# Nanobody recognition of alpha-ribazole phosphatase

The target was alpha-ribazole phosphatase from Eubacteriales, and the binder was a nanobody of 123 residues.

Target sequence: MLKLYLIRHGETDLNKPGIFFGNKDVGLNQIGKKQSEELEKAMDNIELDVIISSPLRRCIETAKGIASRKGLVINVFDELREMDFGLWEGYHYDDVARLYPDEWKKGMEDWRSMHPTNGECFKDFYSRVCNAIRTIIESYDGKNVALITHVGCMRVIVSDLLGLKEEGFWNFYFEHGKYSLLEIEEGHCTIRKINCL

Starting design: EVQLVESGGGVVQPGGSLRLSCAASGFSFEYTQNYWYRQAAGIERELIASISTNGKTSYVDSVKGRFTISRDNSENTMYLQMNSLRAEDTGLYYCAAKPGPLVALADEPTQYWGQGTLVTVSS

Backbone model:
């Protein structure tokens, strides 16, 4: 059995309602740092064997306290980066609709077909995260794993492991600086906890 | 600062009509899934009407043919036209908005709620 602790990084200054934000490599703000400290304490009584993180600063910074307290190294997986929104990065969705109307129209017709210029197609993002989580499950079976990543990645992971496909992406919301516990055994995933401290 | 503000509630006789409004600030209704809920005393809040980002509407059976949900994107306002009102329509009416799938990729939070407007249908 694999115990997978999914963790969304703490808050950054770019985590604002309606702003597309994925590829920009910013660190935690003051709220995010406090969230990270609270998360460390909440996980004190949780046994961990492995810590895996997205390469982005906000995830590494969230993982650092846990890693230090547990005496573990942070294993960086590039495939656990958030979706790259390309030219949409940093803009509110109202601005994207005005600045890139054809791209926006395509996404409004079918969100799975969205493809910001210089960014990732949603389907490619979904596929790379699915492949990453399959690799992690194969490599760390029998371990207690903390996985620090982004809300988009966590939505993909849960949707794929529960067999909900792309449609399940919107069934779950994950809060900054909190953990959710999945138990995976012989291809079966059980959600034990969601948005815990 | 996101806000939803309902208006248009009041006292009306059975068979009468009311038009509820819900004005949004801090986000655009155009790119959200929008809802009207009602809550009668002692009962759980009930979804009664919805309008999708592409304008598709849906209603519970108890209000079909009597209530119409609509949205004016230029005014950033959603409406509920309530006709042929009955005593059982009495309650607190809430508007709500949830980011559509495309907008939710912009790290939009969960569903937003108004404070509600009271509708009383009595003779």
């Amino acid at each position: 059995m694999l115990k997978l602790y999914l963790i969304r990084h703490g808050e950054t200054d770019l985590n604002k309602p309606g702003i597309f934000f994925g590829n920009k490599d910013v660190g935690l703000n003051q709220i995010g740092k406090k969230q990270s400290e609270e998360l460390e304490k909440a996980m004190d009584n949780i046994e961990l064997d492995v810590i895996i993180s997205s390469p982005l600063r906000r995830c590494i910074e969230t993982a650092k306290g846990i890693a230090s307290r547990k005496g573990l190294v942070i294993n960086v997986f590039d495939e656990l980066r958030e979706m790259d929104f390309g030219l949409w990065e940093g803009y509110h969705y109202d601005d994207v609709a005005r600045l890139y109307p054809d791209e926006w129209k395509k996404g409004m017709e079918d969100w799975r077909s969205m493809h910001p210029t210089n960014g990732e197609c949603f389907k490619d993002f979904y596929s790379r995260v699915c492949n990453a989580i399959r690799t992690i499950i194969e490599s760390y079976d029998g371990k207690n794993v903390a996985l620090i990543t982004h809300v988009g990645c966590m939505r993909v992971i849960v949707s794929d492991l529960l067999g909900l496909k792309e449609e399940g992406f919107w069934n779950f919301y994950f809060e900054h600086g909190k953990y959710s516990l999945l138990e995976i055994e012989e291809g079966h995933c059980t959600i034990r906890k969601i948005n815990c401290l | 600062e996101v806000q939803l503000v309902e208006s248009g509630g009041g006292v009306v006789q059975p068979g009468g009509s009311l038009r509820l409004s819900c004005a949004a600030s801090g986000f655009s209704f155009e790119y959200t899934q929008n809802y009207w809920y009602r809550q009668a005393a002692g009962i759980e809040r009930e979804l009664i009407a919805s309008i999708s980002t592409n304008g598709k509407t849906s209603y519970v059976d108890s209000v079909k043919g009597r209530f119409t949900i609509s949205r004016d994107n230029s005014e950033n306002t959603m409406y509920l036209q309530m006709n042929s009102l009955r005593a059982e329509d009495t309650g607190l009416y809430y508007c709500a908005a949830k980011p559509g799938p495309l907008v939710a990729l912009a790290d939009e939070p969960t569903q937003y709620w108004g404070q509600g407007t009271l509708v009383t249908v009595s003779s």

The starting design sat on the target mainly through its CDR3 loop. Binder residues 101 to 105 lay against a largely aromatic surface, while residues 106 to 108 met target Arg8 and the loop around target Gly18. From CDR1, Ser28 and Tyr31 reached the helix bearing target Asp94. Numbering is sequential along each chain and follows no antibody scheme. All structures and binding outcomes here came from computation, not experiment.

1. The first variant combined Leu102Tyr and Leu105Tyr in CDR3. Leu102 had touched target Trp88, Trp104, Gly107, Met108 and Met114, and Leu105 had touched target Phe85, Met114, Phe169 and Trp170. The variant was predicted to bind about as well as the start, which remained the working design. The binder shifted: Tyr102 lay against target Trp111 and Trp170, which Pro101 no longer reached, and Tyr105 hydrogen-bonded to target Glu82. Gains and losses in the new position probably cancelled.

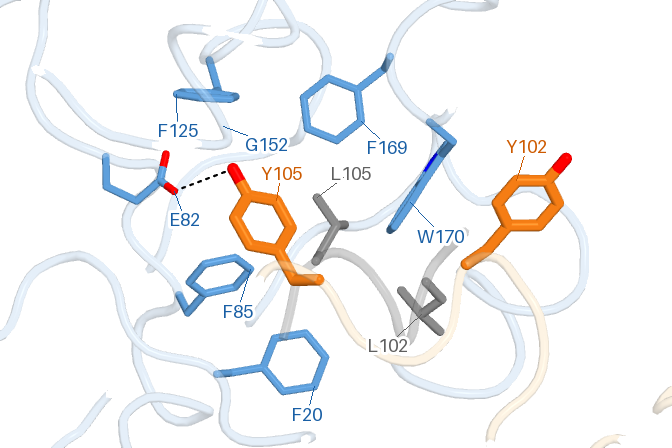
Leu105Tyr and Leu102Tyr, with old side chains gray, new ones orange, and target residues including Glu82, Phe85 and Trp170 blue. These views use one predicted model apiece and draw its polar contacts as dashes; the text goes by what most predictions agree on, which may be fewer bonds.

2. Pro101Arg replaced a CDR3 proline that rested on target Trp111 and Trp170. The change helped predicted binding and entered the working design. Arginine kept both contacts and added a salt bridge to target Glu167, while binder Glu108 took over from Asp107 in pairing with target Arg8. A long aliphatic stem with a positive tip seemed to suit this patch of aromatic rings beside an acid.

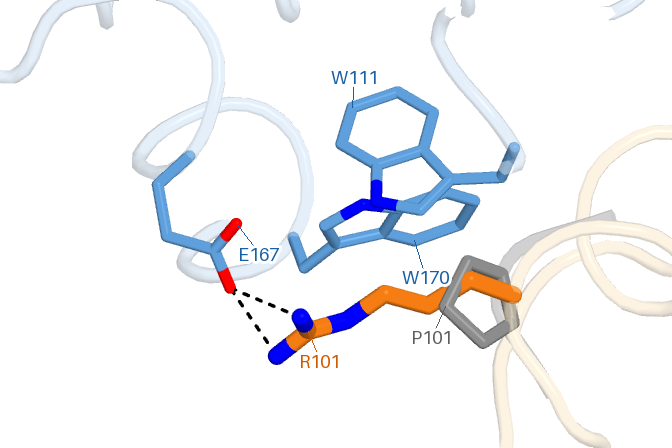
Pro101Arg with target Trp111, Glu167 and Trp170.

3. Gly26Val in CDR1 was paired with Leu102Tyr. Gly26 had no lasting target contact, whereas Leu102 occupied the pocket around target Trp104 and Met114. In the model, the pair left the binder far worse at binding, and it was dropped. No reliable bound structure emerged, so contacts could not explain the loss. Valine may have strained a backbone shape available to glycine, or tyrosine may have fitted the pocket poorly.

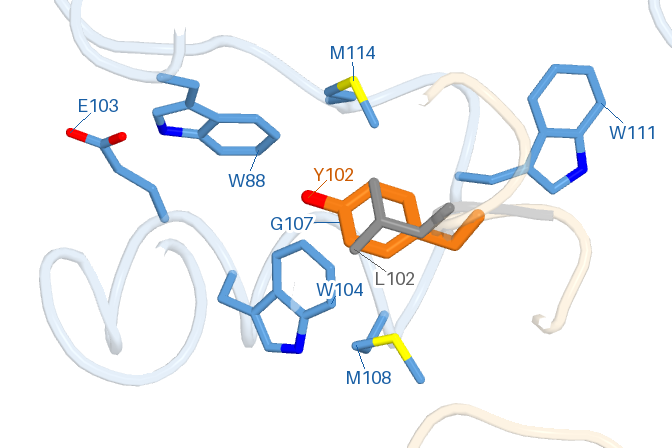
Leu102Tyr with target Trp88, Trp104, Met108 and Met114.

4. Leu102Phe altered the same pocket residue, and Thr110Phe replaced a CDR3 threonine with no steady partner. The computed consequence was a gain in binding, and both changes were carried forward. Phe102 retained the leucine's neighbours and added target Trp111, while Phe110 reached target Pro17 and Tyr93. Binder Asp107 also regained its salt bridge to target Arg8. Greater burial of nonpolar surface was a likely cause, though neither change could be credited separately.

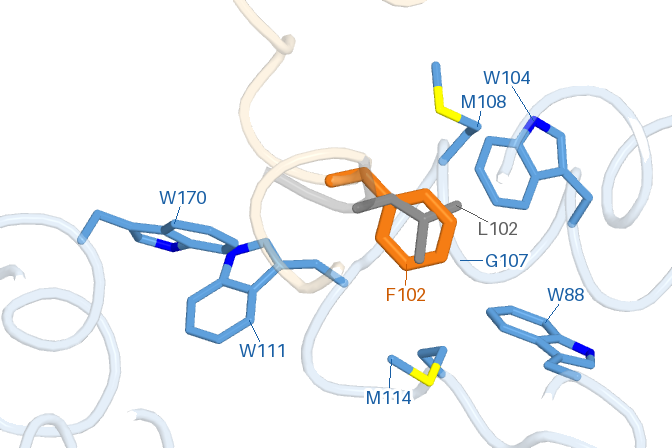
Leu102Phe with target Trp88, Trp104, Trp111 and Met114.

5. Val103Ala and Glu108Asp shortened two CDR3 side chains. Val103 had touched target Tyr93 and Trp104, and Glu108 had paired with target Arg8 and hydrogen-bonded to target Asn15 and His176. The variant was predicted to be the weaker binder, so the working design stood. Ala103 kept its partners, but Asp108 held no stable contact. Aspartate probably had the charge for this polar site without the reach, although the smaller alanine may also have contributed.

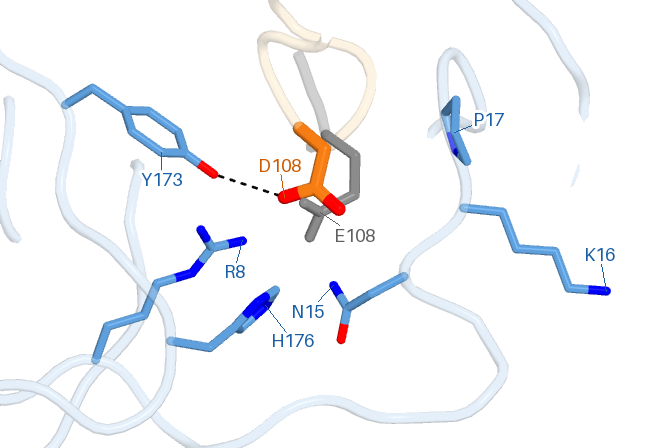
Glu108Asp with target Arg8, Asn15, Tyr173 and His176.

6. Tyr31Met came with Arg101Phe. Tyr31 had lain against target Tyr93, Ala97, Trp104 and Met108, and Arg101 had engaged target Glu167 and Trp170. The changes severely hurt predicted binding and were not kept. The binder could not be placed with confidence. Phenylalanine cannot form a salt bridge and methionine lacks a flat ring, so either change might have been responsible.

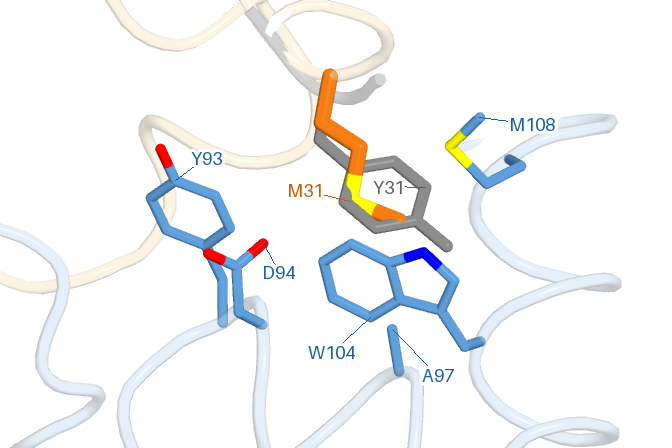
Tyr31Met with target Tyr93, Ala97, Trp104 and Met108.

7. Phe102Ile and Val103Ala changed adjacent residues, one filling the target's tryptophan and methionine pocket, the other touching target Tyr93 and Trp104. The modelled binder appeared worse at binding, and the working design was retained. Ile102 met all the phenylalanine's partners, whereas Ala103 lost target Trp104. Looser packing at either position could have accounted for the decline.

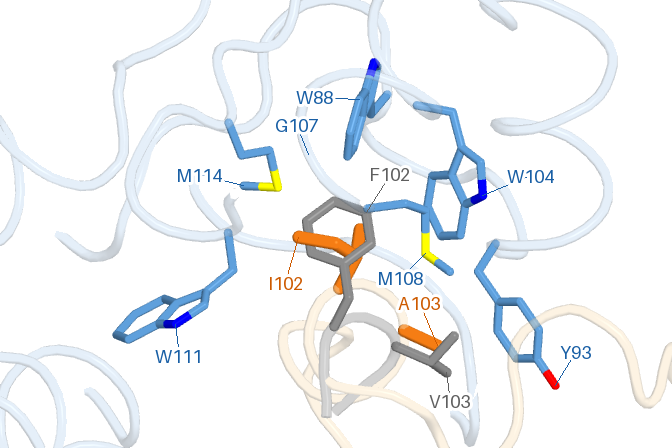
Phe102Ile and Val103Ala with target Tyr93, Trp104, Trp111 and Met114.

8. Ser28Ile was combined with Ala106Tyr in CDR3. Ser28 had hydrogen-bonded to target Asp94 through both side chain and backbone, and Ala106 had sat against target Gly18 and Phe20. The result was a large predicted loss of binding, and the variant was set aside. No dependable complex was obtained. Removal of the serine hydroxyl and crowding by the tyrosine were both plausible causes.

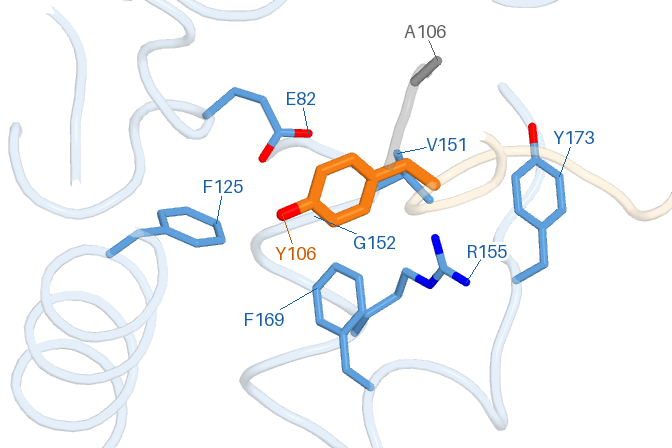
Ala106Tyr laid onto the earlier design's pose, with target Glu82, Arg155, Phe169 and Tyr173.

9. Ala106Trp alone replaced the methyl group beside target Gly18 and Phe20. This variant was computed to be a much weaker binder than the working design and was discarded. Its placement on the target was uncertain, but the loss belonged to this one change, which suggested that the site had no room for an indole ring.

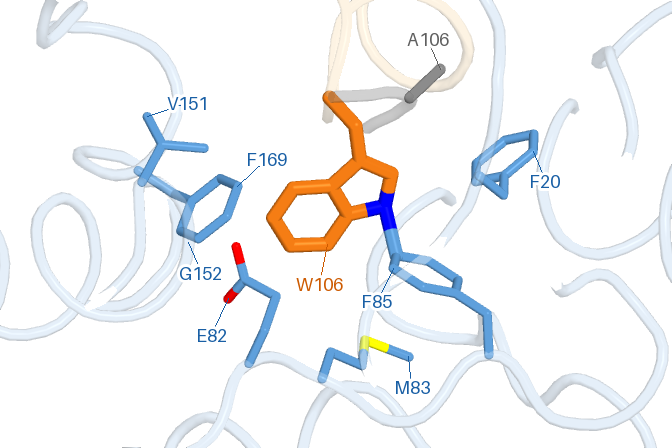
Ala106Trp with target Phe20, Glu82, Phe85 and Phe169.

10. Ala106Met put a flexible, unbranched chain at the same spot next to target Gly18 and Phe20. The change greatly hurt modelled binding, and alanine stayed. Met106 found no steady partner, binder Asp107 lost its backbone hydrogen bond to target Ile19, and Glu108 lost its hydrogen bond to target Asn15. Even pliable bulk apparently unsettled this stretch of CDR3.

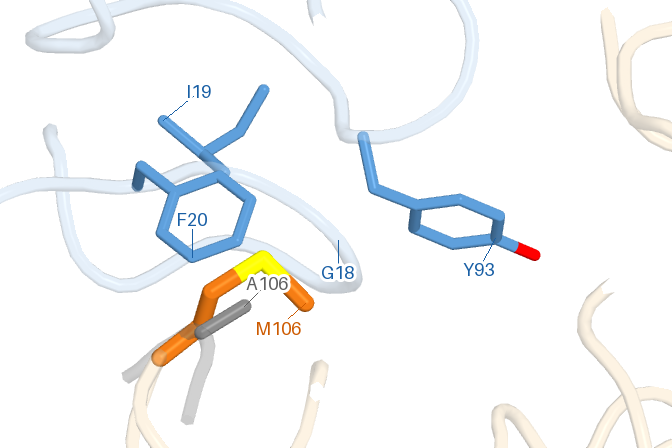
Ala106Met with target Gly18, Ile19, Phe20 and Tyr93.

11. Arg101Tyr exchanged the residue that paired with target Glu167 and leaned on target Trp170. In the model, it left the binder far worse at binding, so arginine was kept. Tyrosine still touched the tryptophan but made no salt bridge. With no other contacts altered, the charge pair seemed to be arginine's main contribution.

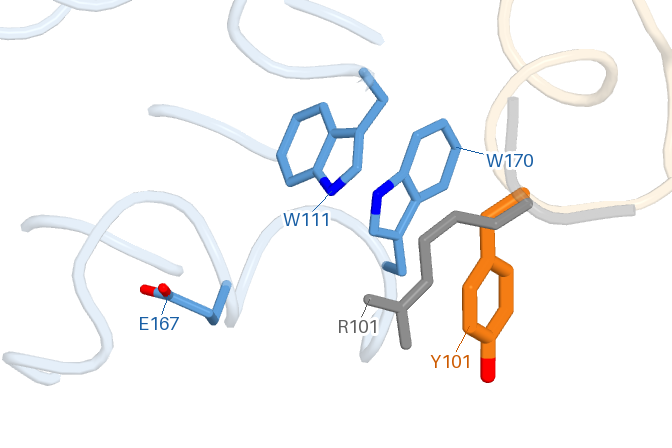
Arg101Tyr with target Trp111, Glu167 and Trp170.

12. Leu105Tyr, now on its own, replaced a leucine nestled among target Met114, Phe122, Phe169 and Trp170. Its consequence for predicted binding was a large loss, and it was not adopted. Tyr105 hydrogen-bonded to target Glu82, but Arg101 lost its salt bridge, and Ala104 and Ala106 parted from target Trp170 and Gly18, respectively. The ring probably displaced the surrounding loop. It may have cost less in the first variant, which had shifted position and had no Arg101 salt bridge to lose.

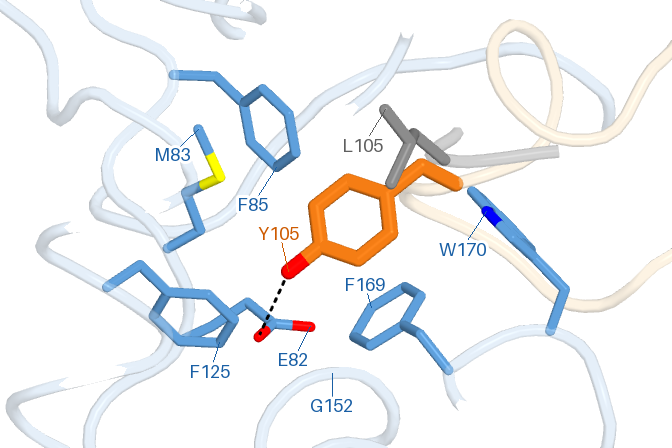
Leu105Tyr with target Glu82, Phe85, Phe169 and Trp170.

13. Ser28His and Leu105Val changed the hydrogen-bond partner of target Asp94 and the leucine beside target Phe122 and Phe169. The variant was predicted to be by far the weaker binder, and the working design was unchanged. No trustworthy bound arrangement was available to show why. Histidine may have matched serine's geometry poorly, or valine may have been too short for its pocket.

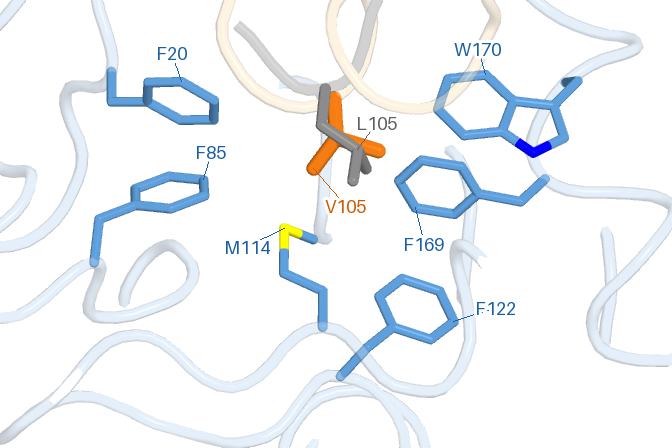
Leu105Val with target Met114, Phe122, Phe169 and Trp170.

14. Arg101Trp was made together with Ala106Asp. The arginine had contacted target Glu167 and Trp170, and the alanine target Gly18 and Phe20. The changes badly hurt computed binding, and neither was retained. The model gave no convincing complex. Loss of the salt bridge and a larger, charged group in a confined site could each have contributed.

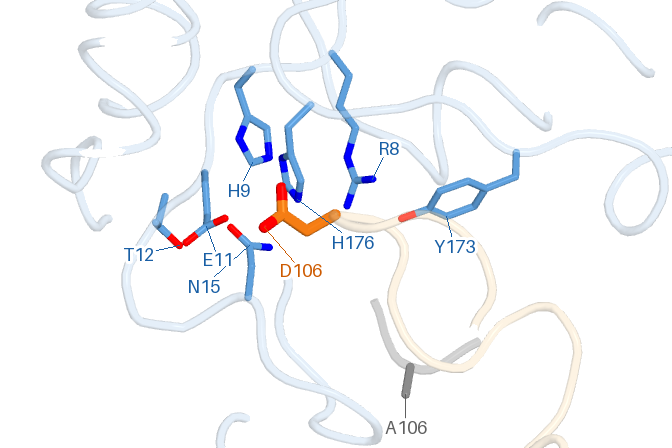
Ala106Asp laid onto the earlier design's pose, with target Arg8, His9, Asn15 and His176.

15. Phe102Val was paired with Asp107Ser in CDR3. Phe102 had filled the pocket lined by target Trp88, Trp104 and Trp111. Asp107 had bonded to target Arg8, Asn15 and the Ile19 backbone, while lying near the like charge of target Glu82. In the model, the pair left the binder better at binding, and this became the working design. Val102 kept the pocket contacts except target Trp88, Ser107 hydrogen-bonded to the backbone of target Gly18, and Leu105 and Ala106 both gained target Phe85. Relief of charge repulsion may have outweighed the lost bonds, although the two changes were not separated.

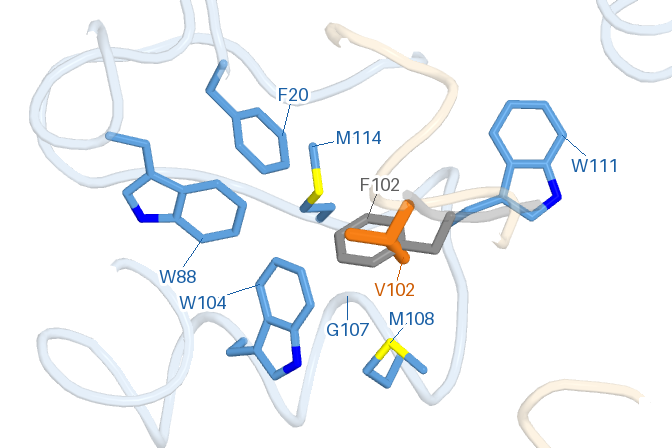
Phe102Val with target Trp88, Trp104, Trp111 and Met114.

This last working design was the best of the series and was predicted to bind far better than the start, with a confidently modelled interface. It differed from the start by Pro101Arg, Leu102Val, Asp107Ser and Thr110Phe.

Final design: EVQLVESGGGVVQPGGSLRLSCAASGFSFEYTQNYWYRQAAGIERELIASISTNGKTSYVDSVKGRFTISRDNSENTMYLQMNSLRAEDTGLYYCAAKPGRVVALASEPFQYWGQGTLVTVSS

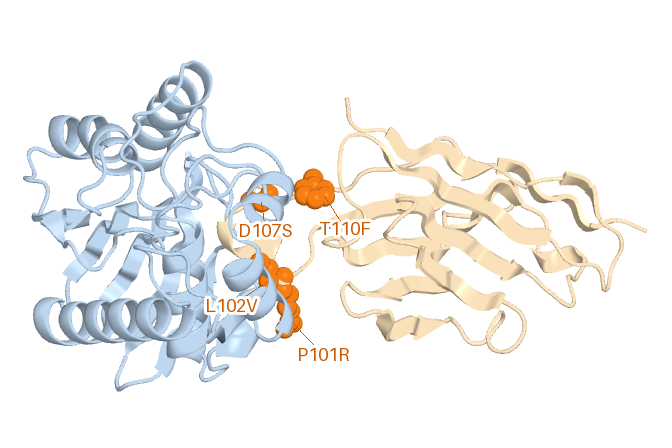
The final complex, with the target pale blue, the binder pale orange, and side chains that differ from the start as orange spheres.

The predictions favored a CDR3 with a nonpolar centre flanked by long, charged side chains: arginine at 101 for target Glu167, and probably glutamate at 108 for target Arg8. Between them, they favored leucine at 105 and the small alanine at 106. Position 102 accommodated leucine, phenylalanine or valine in successive working designs. Valine at 103, a neutral serine at 107 and phenylalanine at 110 had support only from paired changes, as did Ser28 and Tyr31 in CDR1. The predictions argued against an aromatic residue in place of Arg101, added bulk at 106 and, once the Arg101 salt bridge was present, tyrosine at 105.